Designing a Minibinder Against a Rhizobium BON Domain Protein

A tyrosine stands near the end of an alanine-rich helix in the target, a BON domain-containing protein from an unclassified Rhizobium. An 84-residue minibinder faces this helix with its first and fourth helices and a loop. All structures and effects on binding described here come from computational prediction, not from experiment.

Target sequence: MFIPLQSPLSLSFPEHVATSAALKCLLAYTYGLEDCRIDAEVSDGGIVLTGSAPCPAAAKMATKIAAEFTSKPVRSLIHVTRPALSDPALYPTFG

Starting binder: SESETIAEALKEIMDDIAELIKKIKKAAKKGGKKAAKGLKKEDKKKLKKDAKKAKKILKESKSLNEKQTEILIEIIDKAEELIS

Modelled complex:
Amino acid sequence: MFIPLQSPLSLSFPEHVATSAALKCLLAYTYGLEDCRIDAEVSDGGIVLTGSAPCPAAAKMATKIAAEFTSKPVRSLIHVTRPALSDPALYPTFG
Amino acid sequence: SESETIAEALKEIMDDIAELIKKIKKAAKKGGKKAAKGLKKEDKKKLKKDAKKAKKILKESKSLNEKQTEILIEIIDKAEELIS
């Protein structure tokens, strides 16, 4: 075996594969997350979310759903494409 | 390797279902309640086939706990309802 440090291969365990796939379906079904492209890497120790979201709120919702669905710690590495303008601060903050 | 083969099949089926769910939602965003009419017959047939296989594997393999299995089956059933 020439690949000893393969985090992606953790998806080869049946229950981790099923959990990852189920979470992707749940996120695809969730209202408000339609524009996200999120993958989940599942292990015994937790979940790592990768991919992209259109705003910080979408990334936070995806993280919350993953934590609630799996009852595991979740680390978010989701890239947010529009990080600042969509939140309640529609008026720029000076200073 | 039978476990690896089942897990690989489940992943492929569930990934297809997730993509079909996204197609359904995009169609609904454009056409409202007529999402089922906006989907091609090929995609509807594929969802029905994948849903049957996924539900069987989920129930038999016990790869998810009982609550997770129920949630996922409900999502699949609701996706099928949208295209009927």

Each round alters the current lead, the best design so far, and is compared with it. Residues belong to the binder unless identified as the target's.

Round 1. Following substitution of Lys25 to Met, the target is predicted to be bound better than by the starting design. In helix 1, lysine touches the target's Tyr29 and Glu34 and hydrogen-bonds to the tyrosine's backbone. Methionine keeps only the Tyr29 contact, but Lys22 gains a hydrogen bond to the target's Cys36 backbone and Lys26 reaches its Glu34. A flexible, nonpolar side chain plausibly suits the aromatic ring. Met25 is carried forward.

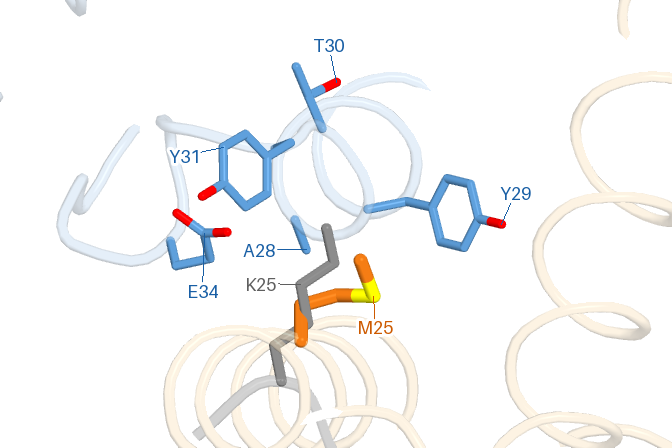
Lys25 (gray) to Met (orange), with the target's Ala28, Tyr29 and Glu34 among the residues in blue. Throughout, dashed lines are the polar contacts of just the one model drawn; the text goes by what most predictions agree on, which may be fewer bonds.

Round 2. For Asp15 to Glu, the predicted outcome is essentially no change in affinity. Both acids form a salt bridge from helix 1 to the target's Lys24, which apparently accepts either length. Although Lys29 also pairs with the target's Glu34, the lead stays as it is.

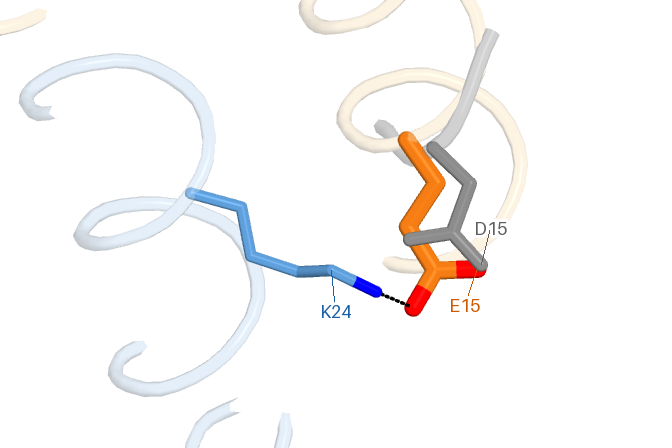
Asp15 to Glu beside the target's Lys24.

Round 3. If the binder takes on Met25 to Ile, Lys26 to Arg and Ser61 to Val, its engagement with the target is expected to be severely impaired. Ile25 still meets the target's Tyr29 and adds Glu34, but Arg26 only grazes the target's Glu34 and Asp35, losing lysine's salt bridge to the latter. Loop position 61 makes no lasting contact either way. Ile17 and Ala18 also leave the target's Cys25, a loss that new contacts elsewhere seem unable to offset. All three substitutions are dropped.

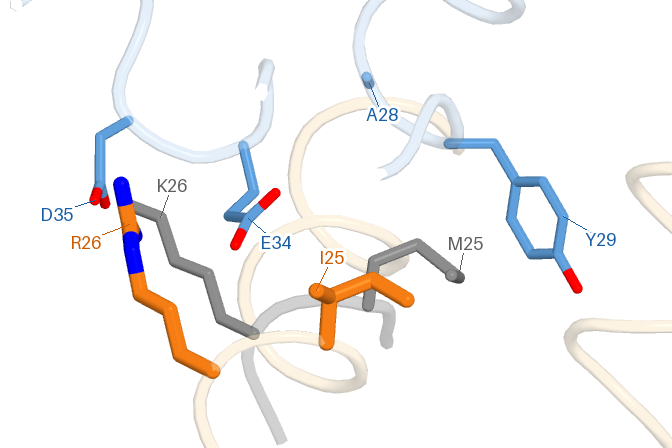
Met25 to Ile and Lys26 to Arg near the target's Ala28, Tyr29, Glu34 and Asp35.

Round 4. With Ile17 to Phe, predicted binding is weaker than the current lead's. Isoleucine rests against the target's Cys25, which the ring scarcely reaches. Leu10 gains contact with the target's Ala18, but the compact aliphatic side chain appears to fit better at position 17 and is retained.

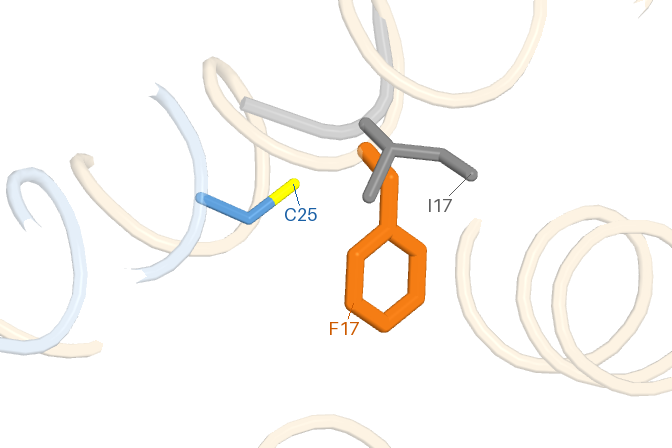
Ile17 to Phe beside the target's Cys25.

Round 5. For Glu4 to Phe, Leu10 to Glu and Ser63 to Glu, the prediction is a loss of affinity. Positions 4 and 10 have no persistent target contact before or after. In the loop, Glu63 improves on serine's glancing contacts, hydrogen-bonding to the target's backbone at His16 and Ala18, yet Ile17 loses the target's Cys25. A charge replacing Leu10 may disturb the binder's own core, though no substitution is isolated. The lead stands.

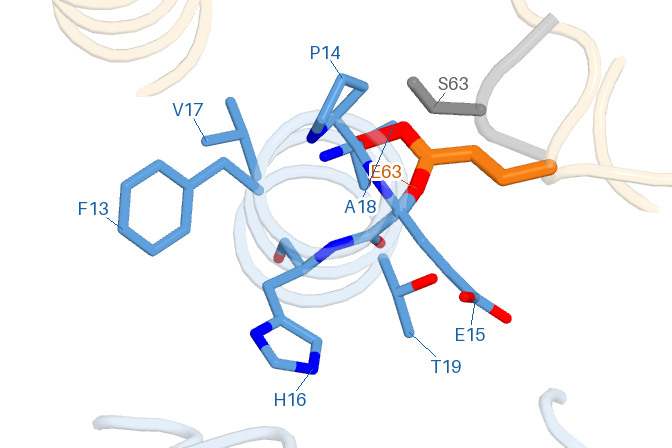
Ser63 to Glu alongside the target's Phe13 through Thr19.

Round 6. If the binder takes on Ser3 to Glu, Met14 to Gln and Lys22 to Pro, its modelled engagement is greatly impaired. No reliable bound arrangement emerges, so only the old contacts can be read. Ser3 has no regular partner, Met14 covers the target's Ala21 and Cys25, and Lys22 meets its Ala28 and Cys36. A polar amide on that nonpolar patch and a proline within helix 1 are both plausible causes. The variant is discarded.

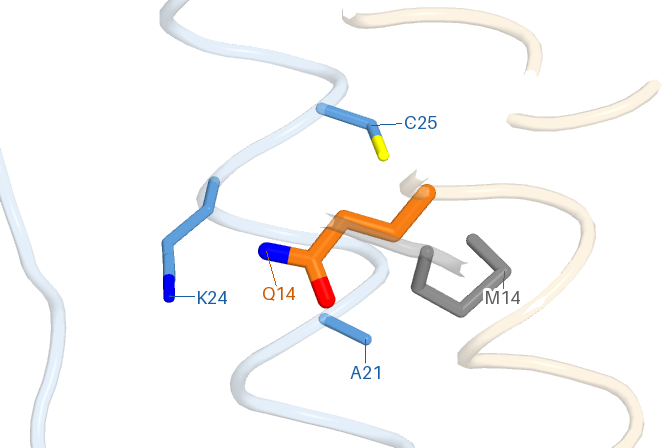
Met14 to Gln with the target's Ala21, Lys24 and Cys25.

Round 7. Following Glu4 to Ala, Lys11 to Ala and Ala28 to Lys, the target is expected to be bound more tightly. Ala4 reaches the target's Pro14, which glutamate did not hold, and Ala11 keeps lysine's contact with the target's Val17. Position 28 remains off the interface, while Met14 gains the target's Ala22. Small, uncharged side chains may let helix 1 settle closer, but the credit belongs to the group. All three enter the lead.

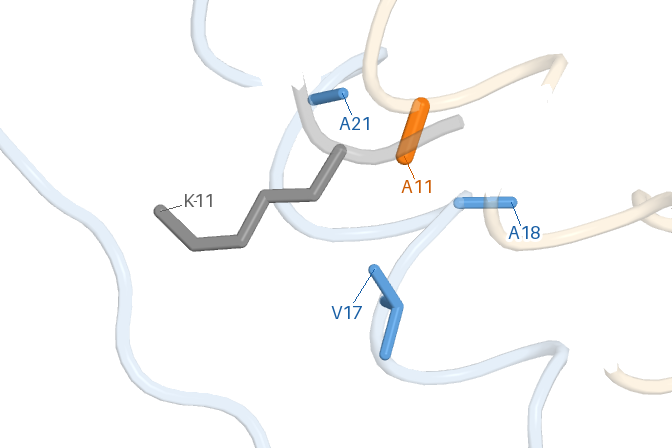
Lys11 to Ala facing the target's Val17, Ala18 and Ala21.

Round 8. For Ile21 to Met, the computed outcome is reduced affinity. Isoleucine spans the target's Ala28 and Tyr29; methionine keeps Tyr29 but trades Ala28 for Cys25. Around it, Met14 moves from the target's Ala22 to Cys25, Ala18 loses the target's Lys24, and Leu72 loses its Cys25 contact. The longer side chain seems to unsettle its neighbors, and Ile21 stays.

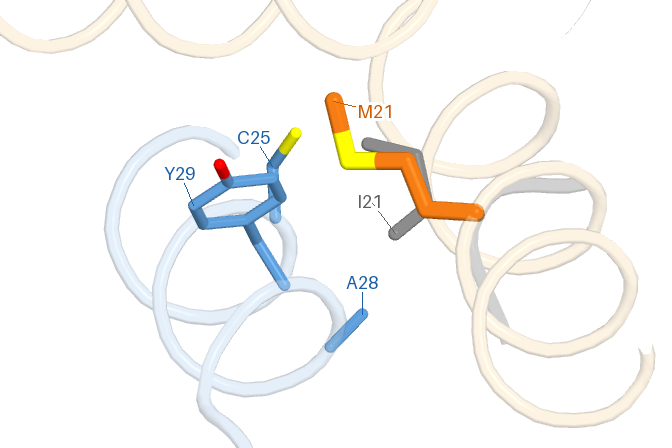
Ile21 to Met with the target's Cys25, Ala28 and Tyr29.

Round 9. If the binder takes on Ala4 to Val, Met14 to Arg and Ile21 to Phe, its engagement is predicted to suffer badly. The binder can no longer be placed with confidence. The original residues all meet largely nonpolar target surface: Pro14, then Ala21 and Ala22, then Ala28 and Tyr29. Added bulk, or an arginine charge against the alanines, could be responsible. None is kept.

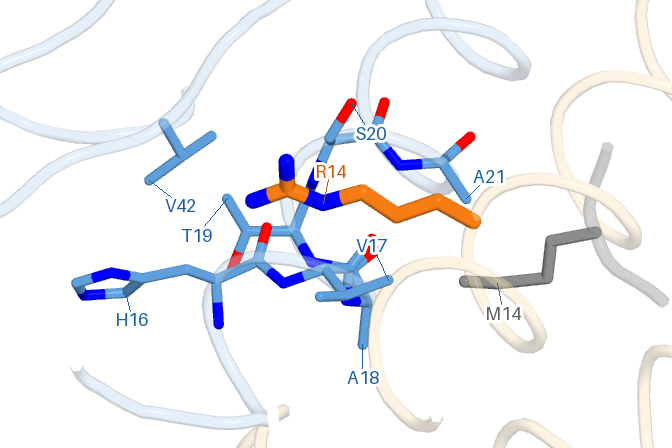
Met14 to Arg, with the variant laid onto the earlier design's pose, near the target's His16 through Ala21 and Val42.

Round 10. After Lys26 to Pro, the target is predicted to be bound far more weakly. Lysine's contact with the target's Glu34 disappears, Ala18 loses the target's Lys24, and Met14 exchanges the target's Ala22 for Cys25. Proline lacks the backbone hydrogen that helical bonding requires, so distortion of helix 1 is a likely explanation. Lys26 remains.

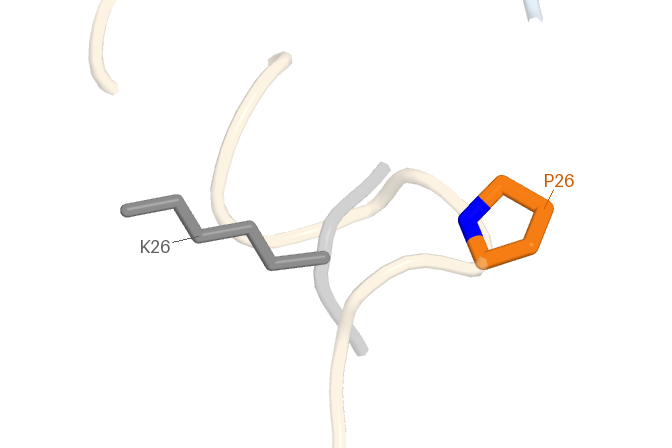
Lys26 to Pro, with the old binder laid onto the new pose and no target residue close enough to draw.

Round 11. For Ser63 to Arg, Leu64 to Val and Ile75 to Val, the predicted outcome is lower affinity. The binder shifts on the target. Leu64 had covered the target's Ala18, Thr19 and Ala22; now Val64 and Arg63 both meet its Pro14. In helix 4, Ile75 had lain against the target's Leu26 and Tyr29, whereas Val75 touches Cys25 and forms a backbone hydrogen bond to Tyr29. Shortening two hydrophobic anchors may permit the slide. The lead is unchanged.

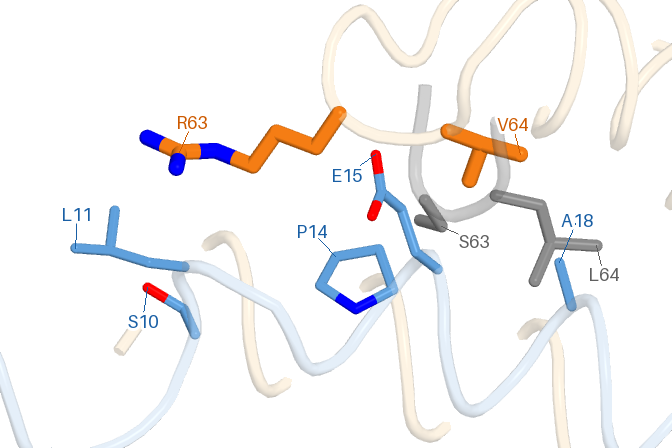
Leu64 to Val and Ser63 to Arg, with the old binder laid onto the new pose, near the target's Pro14, Glu15 and Ala18.

Round 12. If the binder takes on Ala18 to Asp, Ser63 to Lys and Gln68 to Trp, its computed engagement falls sharply. Ala18 had nestled against the target's Lys24 and Cys25, but aspartate merely brushes its Ala21, and Lys63 finds no partner. Trp68 spreads over the target's Thr19, Phe69 and Thr70 while forfeiting glutamine's hydrogen bond to the Phe69 backbone. The binder moves, and Asp15 loses its salt bridge. Charge in a tight space or the bulky ring may displace it. The set is rejected.

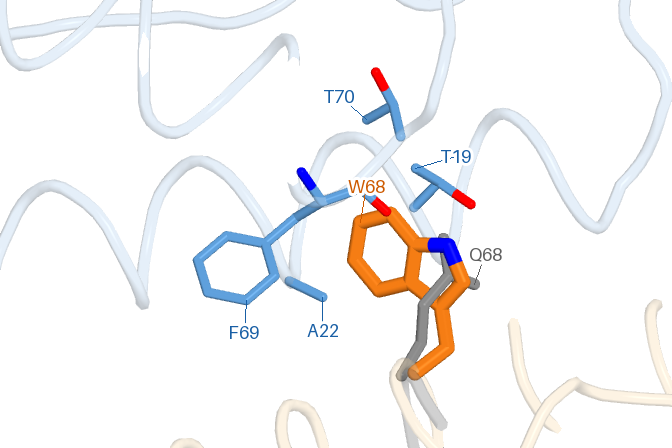
Gln68 to Trp with the target's Thr19, Ala22, Phe69 and Thr70.

Round 13. With Leu64 to Met, the target is expected to be held less well. Methionine retains the target's Ala18 and Ala22 but misses Thr19, while Met14 takes over from Leu72 at the target's Cys25. Leucine's branched end probably fills this shallow surface better, and it stays.

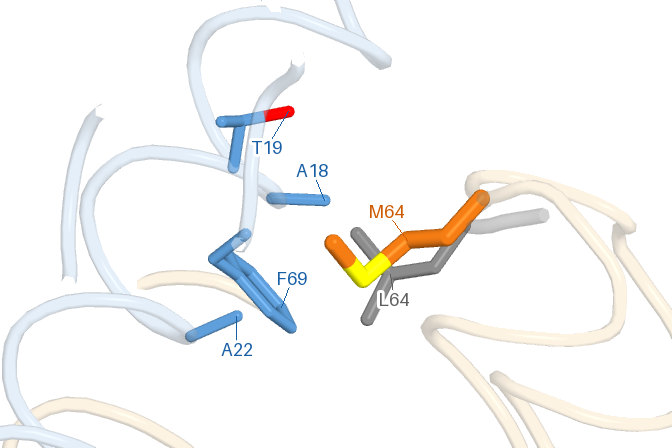
Leu64 to Met with the target's Ala18, Thr19, Ala22 and Phe69.

Round 14. For Met14 to Leu, Asp15 to Glu and Ser63 to Ala, the prediction is a gain of affinity. Leu14 keeps the target's Ala21 and Ala22 and adds Cys25. Glu15 preserves the salt bridge to the target's Lys24 while lying against both that residue and Ala21. Position 63 remains peripheral. Since Glu15 alone made little difference in round 2, fuller packing by leucine is a reasonable but unproven explanation. All three are adopted.

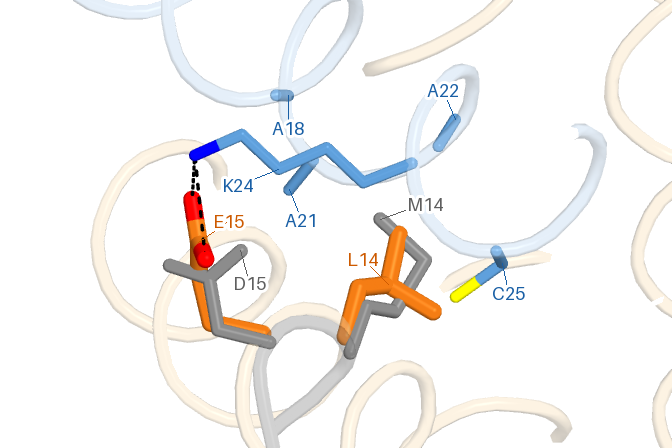
Met14 to Leu and Asp15 to Glu with the target's Ala21, Ala22, Lys24 and Cys25.

Round 15. If the binder takes on Glu81 to Asp, its engagement is predicted to be preserved. This helix 4 position has no sustained target contact with either acid, and the charge is conserved. The current lead keeps Glu81.

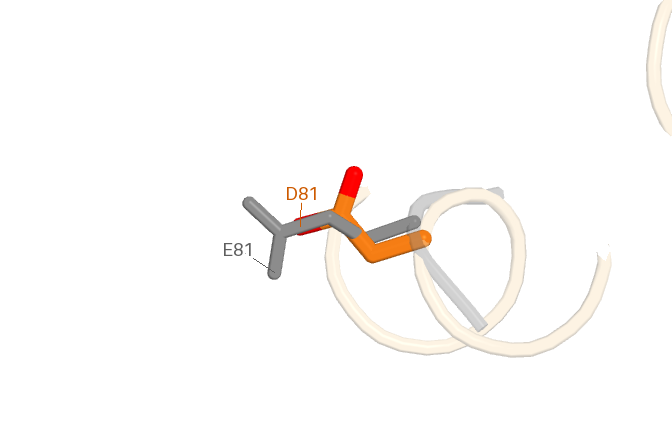
Glu81 to Asp, with no target residue near enough to draw.

Round 16. Following Glu15 to Pro, Met25 to Ser and Leu72 to Ile, modelled binding is weaker. Pro15 keeps the target's Ala21 but loses the Lys24 salt bridge. Ser25 exchanges the target's Tyr29 for Glu34, and Ile72 retains its Ala22 and Phe69 but not Cys25. Ala4 and Ala11 also lose contact, perhaps because proline bends helix 1. These substitutions are not kept.

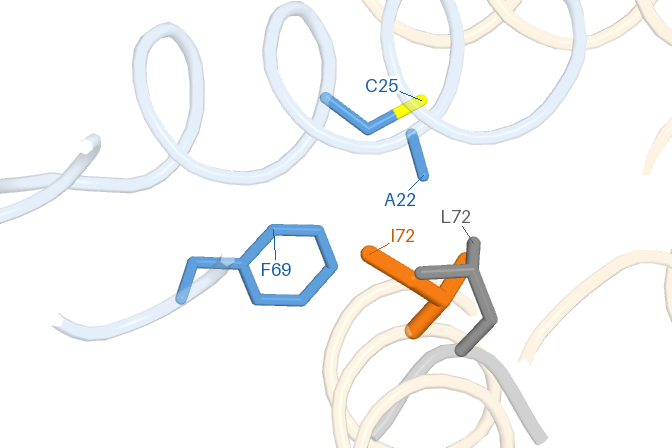
Leu72 to Ile with the target's Ala22, Cys25 and Phe69.

The best design is that of round 14, which also carries the substitutions of rounds 1 and 7. Its interface is modelled with confidence, and it is predicted to bind far better than the starting design.

Final binder: SESATIAEALAEILEDIAELIKKIMKAKKKGGKKAAKGLKKEDKKKLKKDAKKAKKILKESKALNEKQTEILIEIIDKAEELIS

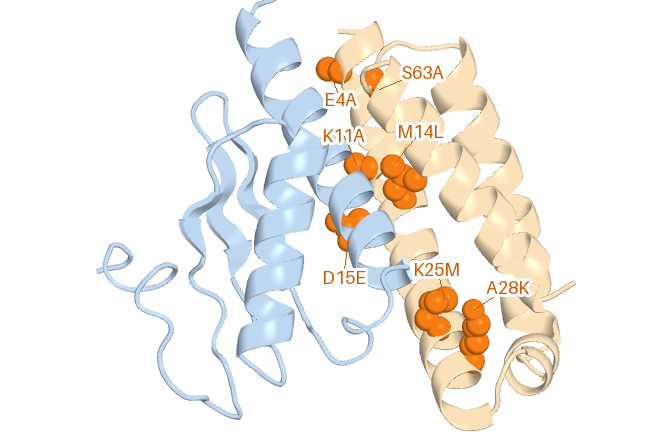
The final complex, with the target pale blue, the binder pale orange and side chains that differ from the start as orange spheres.

The predictions favor a closely fitted aliphatic face against the target's helix. Leu14, Ile17, Ala18 and Leu72 surround the target's Cys25, while Ile21, Met25, Ile75 and Lys78 enclose its Tyr29. Leu64 covers the target's Ala18, Thr19 and Ala22, and small alanines at 4, 7 and 11 meet its Pro14 and Val17. At the edges, the favored design has an acid at 15 for the target's Lys24, lysines at 26 and 29 near its Glu34 and Asp35, and Gln68 hydrogen-bonded to the backbone of its Phe69, which Ile71 and Leu72 also touch.

The predictions argue against proline in helix 1, phenylalanine at 17, and methionine at 21 or 64. Less certainly, because these changes come only in groups, they also disfavor polar or charged side chains at 14 and 18, tryptophan at 68, and shorter ones at 64 and 75.